An alanine at the end of a helix marked out the site: it offered only a methyl group, yet several side chains of the starting nanobody gathered around it. It belonged to the target, an HPt (histidine-containing phosphotransfer) domain-containing protein from Tindallia californiensis. All structures and binding changes described here were computed, not measured.

Target sequence: MVMIDIERFMNEAEIDQETARELYGLFLDDLVQQKDSLEKQIRMKDVSEICRTVHSIKGIAGTYYACQLEKKAAFVERVILSRELFPADQCDALLEEIIKTIHDTKMIMER

Starting nanobody sequence: QVQLVESGGGLVQAGGSLRLSCAASGFTISNFLNHWYRQAPGKEREWVAAIYPVSGSTHYADSVKGRFTISRDNAKNTVYLQMNSLKPEDTAVYYCNVLGRDGFGPLYNYWGQGTQVTVSS

Co-folded model of the target and the binder:
């Protein structure tokens, strides 16, 4: 289960629920774009671009308290930076987590 | 020591332009989510614009879309808000906000002290 800690986000960002929902809408748009980019990069096995995209996802997921997405992005980044082989299984797992996080973000915005 | 310093506010006639600046020290501004907010007298603070870390994607509230442009100069560690076609309704204190995490630490949430924009009819 993907957990987004919206209450913690609101508290630490010092914003109300309405503003938080607006900002999660921006997060959703960014995740969709980054997912599309990452899919292309994985197909091309463009490790350099994968690392850049994964780093970006890690940062924004952390900011929005999408904790499972943050953890999986951080793990993929660490594998790439240690100069191991192209981490196909970990990239697939990250894509699955992005999809779950997109779904959870939509549910937050509807409530 | 982390610091955000806003500047560029002032009095301007309707239809005029201003450029606000938010200069950061003590951290690298491009690694964080940067917002502009505004608060008119007697009203709640409202979000105006955002620029995303790394990608630099920009987003705007409907009320300012097409008139305002957020941008970032990484070399100067500064975020800008270019405000064109100003209306009296844009009169407010404008605040720069930086939001994000670096590693496993707590959420950085920094606000500037604000800069007054007054648009006369």
């Amino acid at each position: 289960m993907v957990m987004i800690d919206i209450e913690r986000f609101m508290n630490e960002a010092e914003i109300d629920q309405e503003t938080a929902r607006e900002l999660y809408g921006l997060f959703l748009d960014d995740l969709v774009q980054q997912k599309d980019s990452l899919e292309k990069q994985i197909r091309m096995k463009d490790v350099s671009e994968i690392c850049r995209t994964v780093h970006s996802i890690k940062g924004i997921a952390g900011t929005y308290y999408a904790c499972q997405l943050e953890k999986k992005a951080a793990f993929v980044e660490r594998v790439i930076l240690s100069r191991e082989l192209f981490p196909a299984d970990q990239c697939d797992a990250l894509l699955e987590e992005i999809i779950k996080t997109i779904h959870d973000t939509k549910m937050i915005m509807e409530r | 020591q982390v610091q955000l310093v806003e500047s560029g506010g002032g009095l301007v006639q309707a239809g005029g332009s201003l450029r606000l600046s938010c200069a950061a020290s003590g951290f690298t501004i491009s690694n964080f989510l940067n917002h502009w907010y505004r608060q008119a007298p007697g009203k709640e603070r409202e979000w105006v614009a955002a620029i995303y870390p790394v990608s630099g994607s920009t987003h705007y509230a409907d009320s300012v879309k097409g008139r305002f442009t957020i941008s970032r100069d990484n070399a100067k560690n500064t975020v800008y808000l270019q405000m064109n076609s100003l209306k009296p309704e844009d009169t407010a204190v404008y605040y720069c906000n930086v939001l994000g995490r670096d590693g496993f630490g707590p959420l950085y949430n920094y606000w500037g002290q604000g800069t007054q924009v007054t648009v006369s009819s």

Numbering runs sequentially along each chain and follows no antibody scheme. The alanine was target A13, and against it lay L99, L107 and N109 of the binder's CDR3 loop. CDR1 and CDR2 covered a helical surface that included target L23, L26, I60 and Y64. Each variant was made from the running best, initially the starting design, and compared with it.

The first variant carried P106T, in CDR3, where the proline only grazed target E12. The edit was predicted to weaken binding. Threonine found no lasting partner, and neighboring binder L107 lost its backbone hydrogen bond to target E12 and its contact with T63. The rigid proline may have served mainly to hold that neighbor in place.

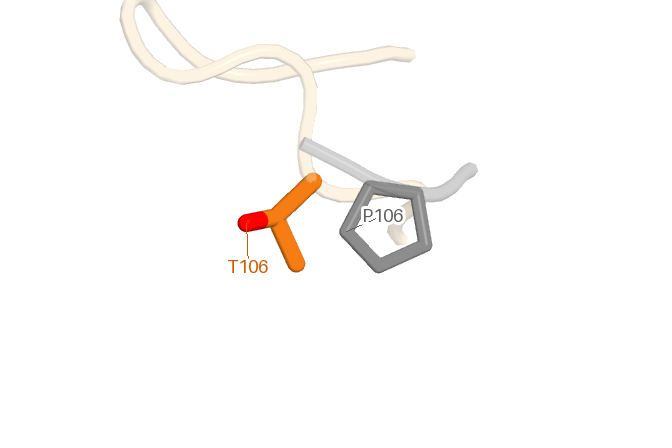
P106T, with the old side chain in gray overlaid on the pose of the new one in orange; target residues, blue in other close-ups, are too distant to appear. In every panel, a dashed line is a polar contact in that particular model; the description keeps to bonds found in a majority of the models.

L107S changed that neighbor itself, a leucine resting against target E12, A13, T63 and Y65. Predicted binding was reduced. The complex could not be modelled with confidence, so the serine's contacts were unknown, but a short polar side chain would probably leave much of this patch uncovered.

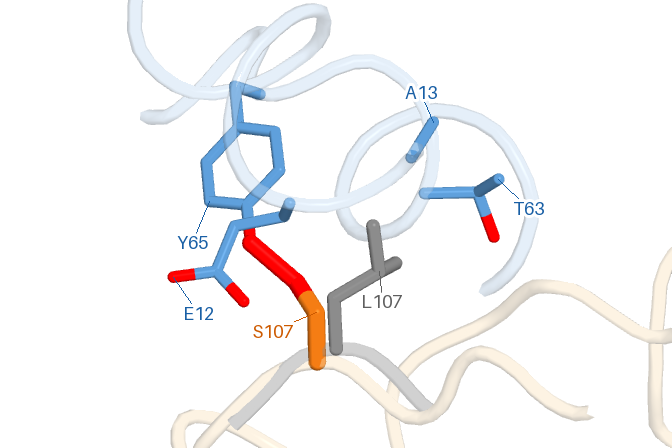
L107S beside target E12, A13, T63 and Y65.

L107F put an aromatic ring in place of the same leucine, between target E12 and Y65. Predicted binding was essentially unchanged, and leucine stayed. Phenylalanine still reached target E12, T63 and Y65, though without the A13 contact or the backbone hydrogen bond. Its broader nonpolar surface may have offset those losses.

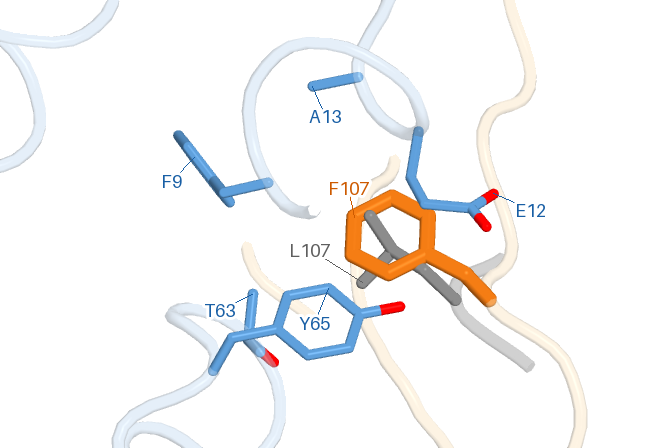
L107F among target F9, E12, A13, T63 and Y65.

In CDR2, P53L/S55R replaced a proline lying against target I60 and a serine at the fringe of target D30. The predicted effect was neutral, and neither edit was kept. Leucine preserved the I60 contact, binder L33 gained one with target T63, and the arginine came near the like charge of target R52. Added packing and repulsion might have cancelled, but the variant did not separate them.

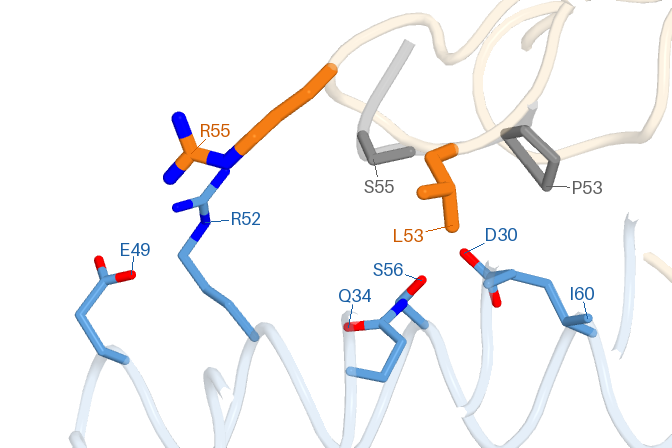
P53L/S55R with nearby target residues, including D30, R52 and I60.

L107V shortened the CDR3 leucine that spanned target E12, A13, T63 and Y65. Here the predicted effect was negative. Valine touched only E12 and Y65, and the backbone hydrogen bond was gone. Taken with serine and phenylalanine, this suggested that the position needed reach as well as nonpolar character.

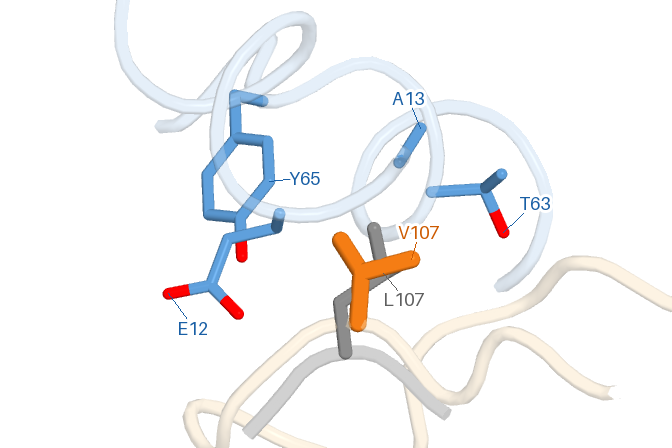
L107V with target E12, A13, T63 and Y65.

L99D placed a carboxylate where another CDR3 leucine nestled against target F9 and A13. It was predicted to weaken binding greatly. No reliable arrangement of the complex emerged. A likely cause was the cost of stripping water from a charged group on a nonpolar surface that offered nothing in return.

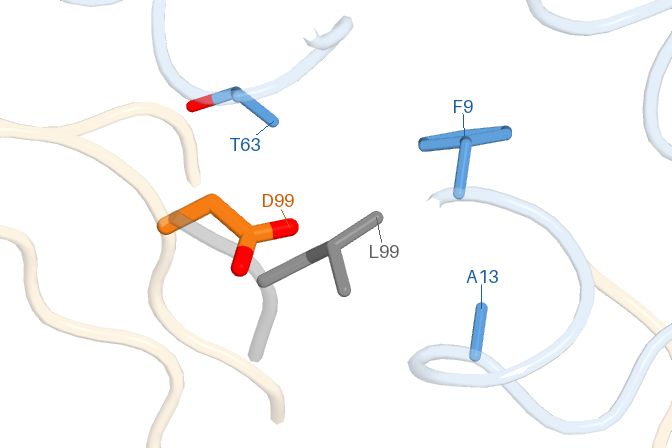
L99D near target F9, A13 and T63.

With L99Y, the leucine facing target F9 and A13 became a large aromatic residue. Predicted binding fell sharply, and the binder's placement was again uncertain. Since both aspartate and tyrosine fared badly, the position seemed to select for shape as well as low polarity.

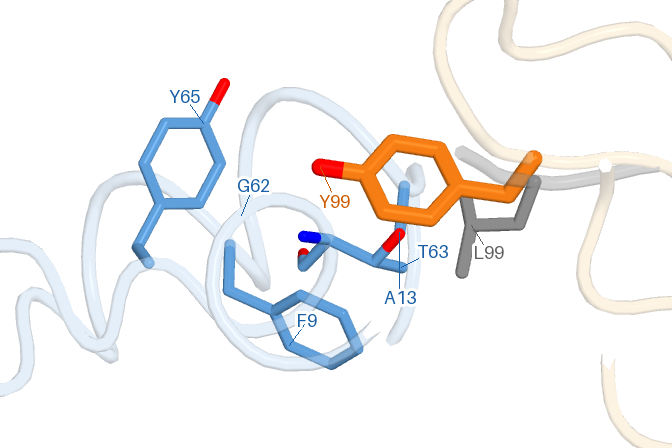
L99Y overlaid on the earlier design's pose, with target F9, A13, G62, T63 and Y65.

V54S altered a CDR2 valine that leaned on target S56. The edit was predicted to strengthen binding, and this variant became the running best. Serine itself only brushed S56, but elsewhere binder W47 met target L23 and binder F104 met target E70. A smaller, water-compatible side chain may have suited this polar spot and let the rest of the binder settle closer.

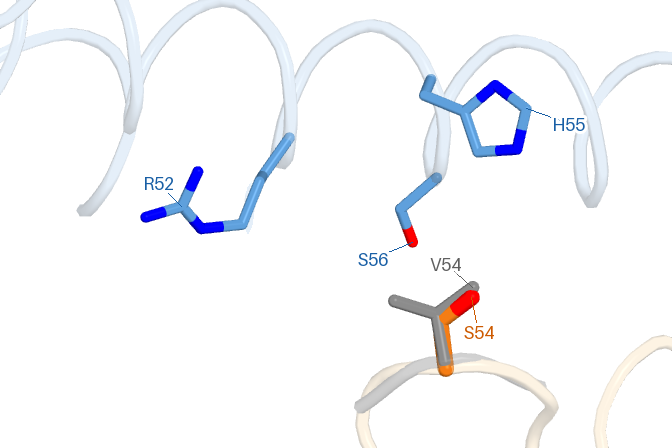
V54S beside target R52, H55 and S56.

On that background, L33V trimmed the CDR1 leucine that contacted target Y64. Predicted binding was reduced. Valine lost the tyrosine and made only glancing contact with target I60. Although some contacts formed elsewhere, those gained with V54S disappeared, as did the one between binder L99 and target A13. Valine was probably too short to reach the ring.

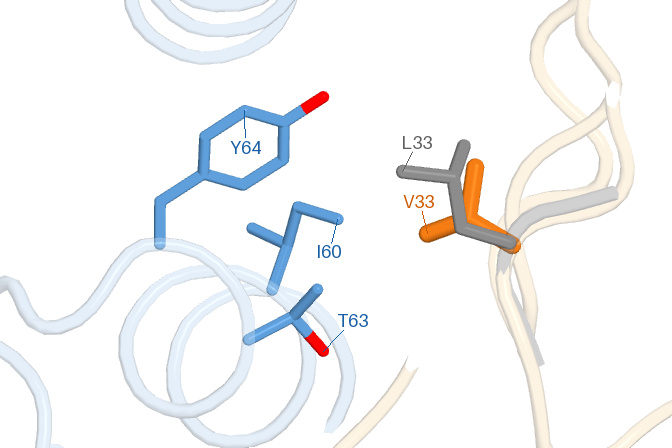
L33V with target I60, T63 and Y64.

P53S/L99F changed both the CDR2 proline on target I60 and the CDR3 leucine on target F9 and A13. The predicted effect was strongly negative. Serine held no steady contact, whereas phenylalanine kept the leucine's partners and added target T63. Binder Y52 lost its hydrogen bonds to the backbone of target L26 and F27. A loosened CDR2, crowding in CDR3 or both could have been responsible.

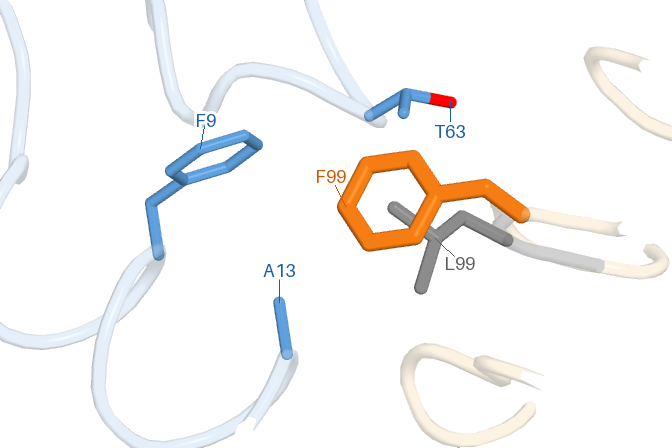
The L99F edit of P53S/L99F, with target F9, A13 and T63.

L33N exchanged the leucine against target Y64 for a polar residue of similar size. This was predicted to weaken binding. Asparagine merely skimmed target T63 and Y64, and the same distant contacts were lost as with valine. Both results were consistent with a need for leucine's combination of length and hydrocarbon surface beside the tyrosine.

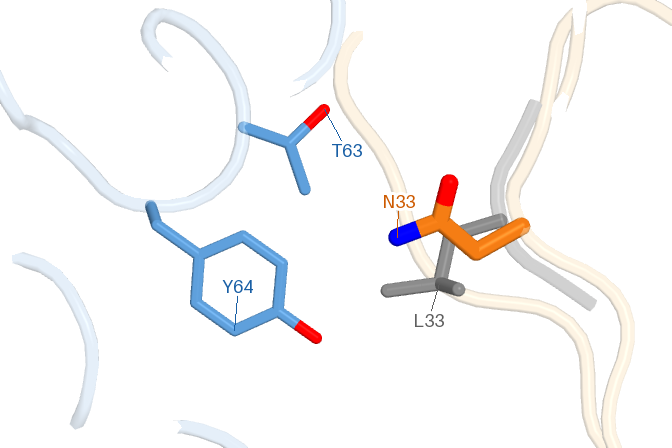
L33N next to target T63 and Y64.

N109F replaced a CDR3 asparagine that lay on target A13 and hydrogen-bonded to E14 and to the backbone of E12 and A13. Predicted binding was greatly reduced. The ring settled against target A13, I15 and L23, but the hydrogen bonds vanished and the binder shifted, its Y52 losing contact with target L26 and its bond to Y64. The new nonpolar contacts apparently could not replace polar ones that had helped to position the binder.

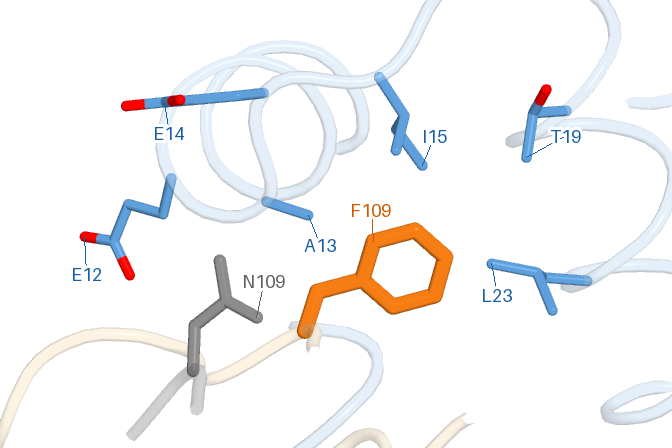
N109F among target E12, A13, E14, I15, T19 and L23.

P53N changed the CDR2 proline beside target I60, this time as a lone edit. Its predicted effect was negative. Asparagine scarcely reached I60, binder Y52 lost its hydrogen bond to the target L26 backbone, and binder N109 and W111 lost theirs to target E14. Target I60 seemed to prefer a nonpolar neighbor, a reading that also fitted the paired variants with leucine or serine here.

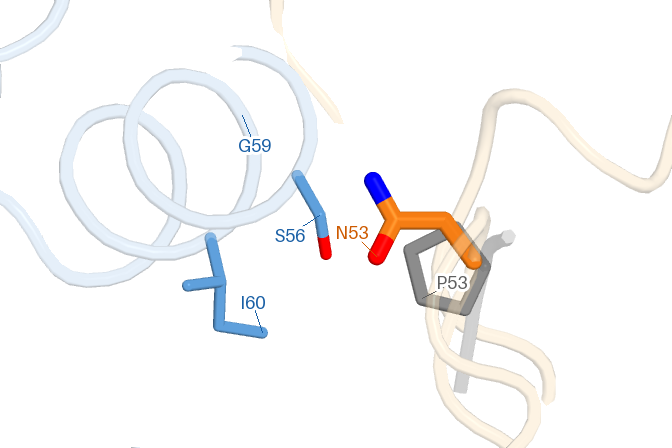
P53N near target S56, G59 and I60.

G100N/G103D gave side chains to two CDR3 glycines, which lightly touched target T63 and E70, respectively. Predicted binding improved, and both edits joined V54S in the running best. The asparagine remained at the margin of T63, and the aspartate had no consistent partner. Binder R45 gained a hydrogen bond to the target E14 backbone, while binder R101 approached the like charge of target R8. These contacts did not clearly explain the gain. Replacing glycines may have stiffened the loop, but neither edit could be credited alone.

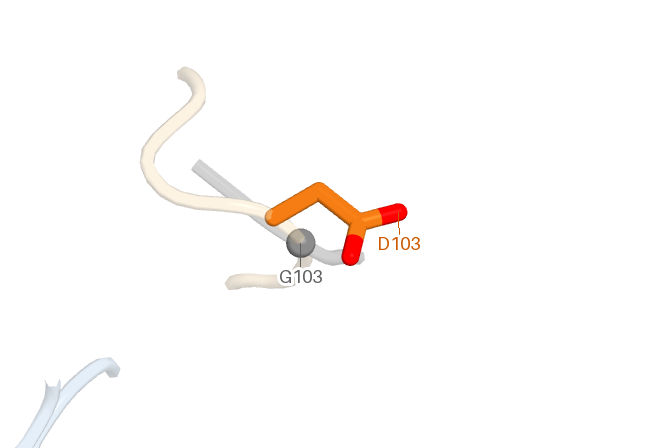
The G103D edit of G100N/G103D, with no target residue near enough to be drawn.

S55T added a methyl group to a CDR2 serine that by then hydrogen-bonded to target D30. Predicted binding stayed about level, and serine was retained. Threonine gave up the bond and rested against target Q34, perhaps an even trade.

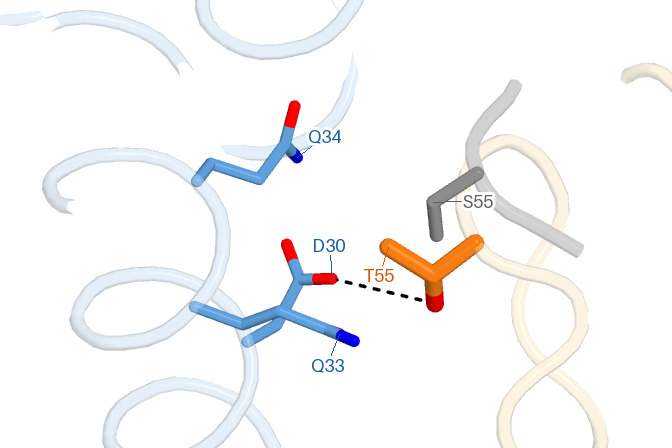
S55T with target D30, Q33 and Q34.

I29D introduced a charge in CDR1, at an isoleucine with no stable hold on the target. The predicted effect was positive, and the edit was carried forward. Aspartate made only slight contact with target H55, but nearby binder N31 now hydrogen-bonded to that histidine's side chain and backbone and lay against target G59. Some contacts with target E14 and L26 were lost. The benefit was plausibly indirect, arising from a repositioned CDR1.

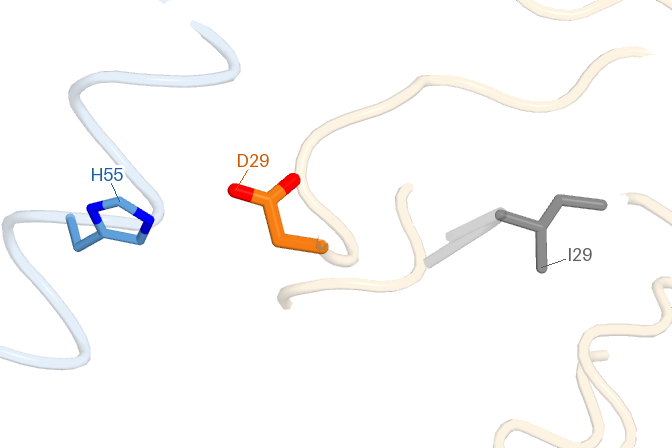
I29D near target H55, with the old binder overlaid on the new pose.

S55T was then made in this new running best, where the serine hydrogen-bonded to target D30, made a backbone hydrogen bond to Q33 and touched Q34. Predicted binding was about the same, so the edit was not adopted. Threonine kept the D30 bond and lay against D30 and Q34, but lost the bond to Q33, while binder Y52 gained one to target S56. Either small hydroxyl residue seemed acceptable on this polar surface.

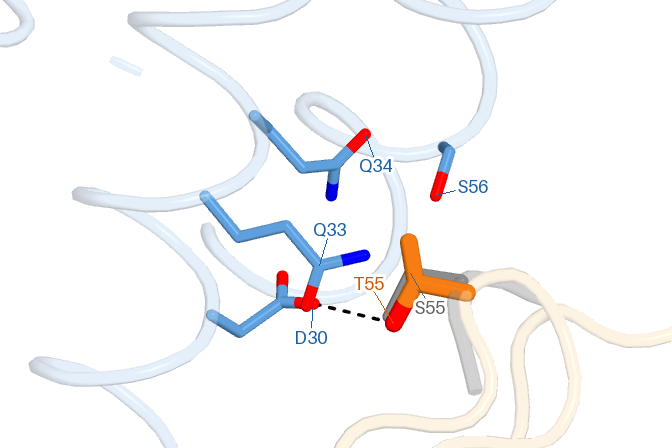
S55T beside target D30, Q33, Q34 and S56.

L99I/N109S altered the CDR3 leucine on target F9 and A13 together with the asparagine that touched A13 and bonded to its backbone. The pair was predicted to weaken binding severely. The complex was too uncertain for new contacts to be assigned. Isoleucine branches closer to the backbone than leucine, and serine is shorter than asparagine, so either edit could have spoiled a close fit around the alanine.

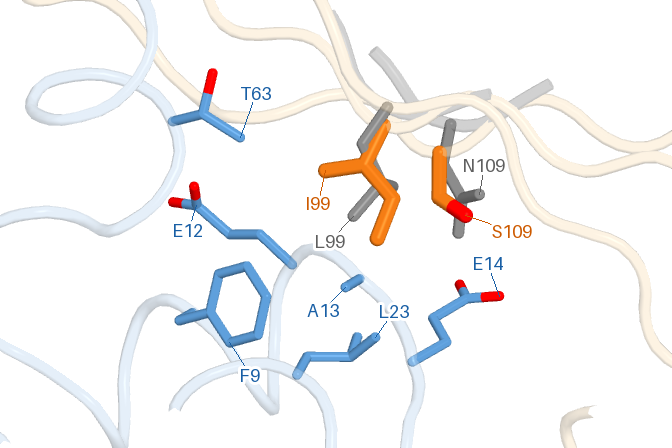
L99I/N109S among target F9, E12, A13, E14, L23 and T63.

The best design overall carried I29D/V54S/G100N/G103D. Its predicted binding was much improved over the start, and its interface was modelled with confidence. In that complex, binder S54 hydrogen-bonded to target S56 and binder D103 formed a salt bridge with target K58, although neither interaction had appeared when those edits were first made.

Final nanobody sequence: QVQLVESGGGLVQAGGSLRLSCAASGFTDSNFLNHWYRQAPGKEREWVAAIYPSSGSTHYADSVKGRFTISRDNAKNTVYLQMNSLKPEDTAVYYCNVLNRDDFGPLYNYWGQGTQVTVSS

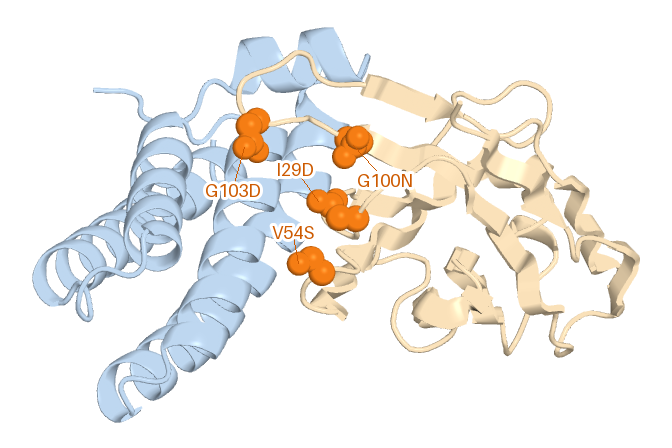
The final complex, with the target in pale blue, the binder in pale orange and side chains that differ from the start as orange spheres.

The predictions favored a binder that fitted closely around target A13, with leucine at position 99, a long nonpolar side chain such as leucine or phenylalanine at 107, and asparagine at 109 to bond with the target backbone. They also favored keeping binder L33 against target Y64, a nonpolar residue at 53 against target I60, and proline at 106. Binder Y52 and R101, the latter paired with target E70, made extensive contacts but were never varied.

Predicted gains came from polar residues around this core: serine at binder position 54, aspartate at 29, and asparagine at 100 together with aspartate at 103. Position 55 accepted serine or threonine. The changes to avoid, by the same predictions, were shortening the leucines at 33 and 107, placing polar groups against the target's nonpolar patches, putting charge or aromatic bulk at 99, and trading the hydrogen bonds of binder N109 for a hydrophobic ring.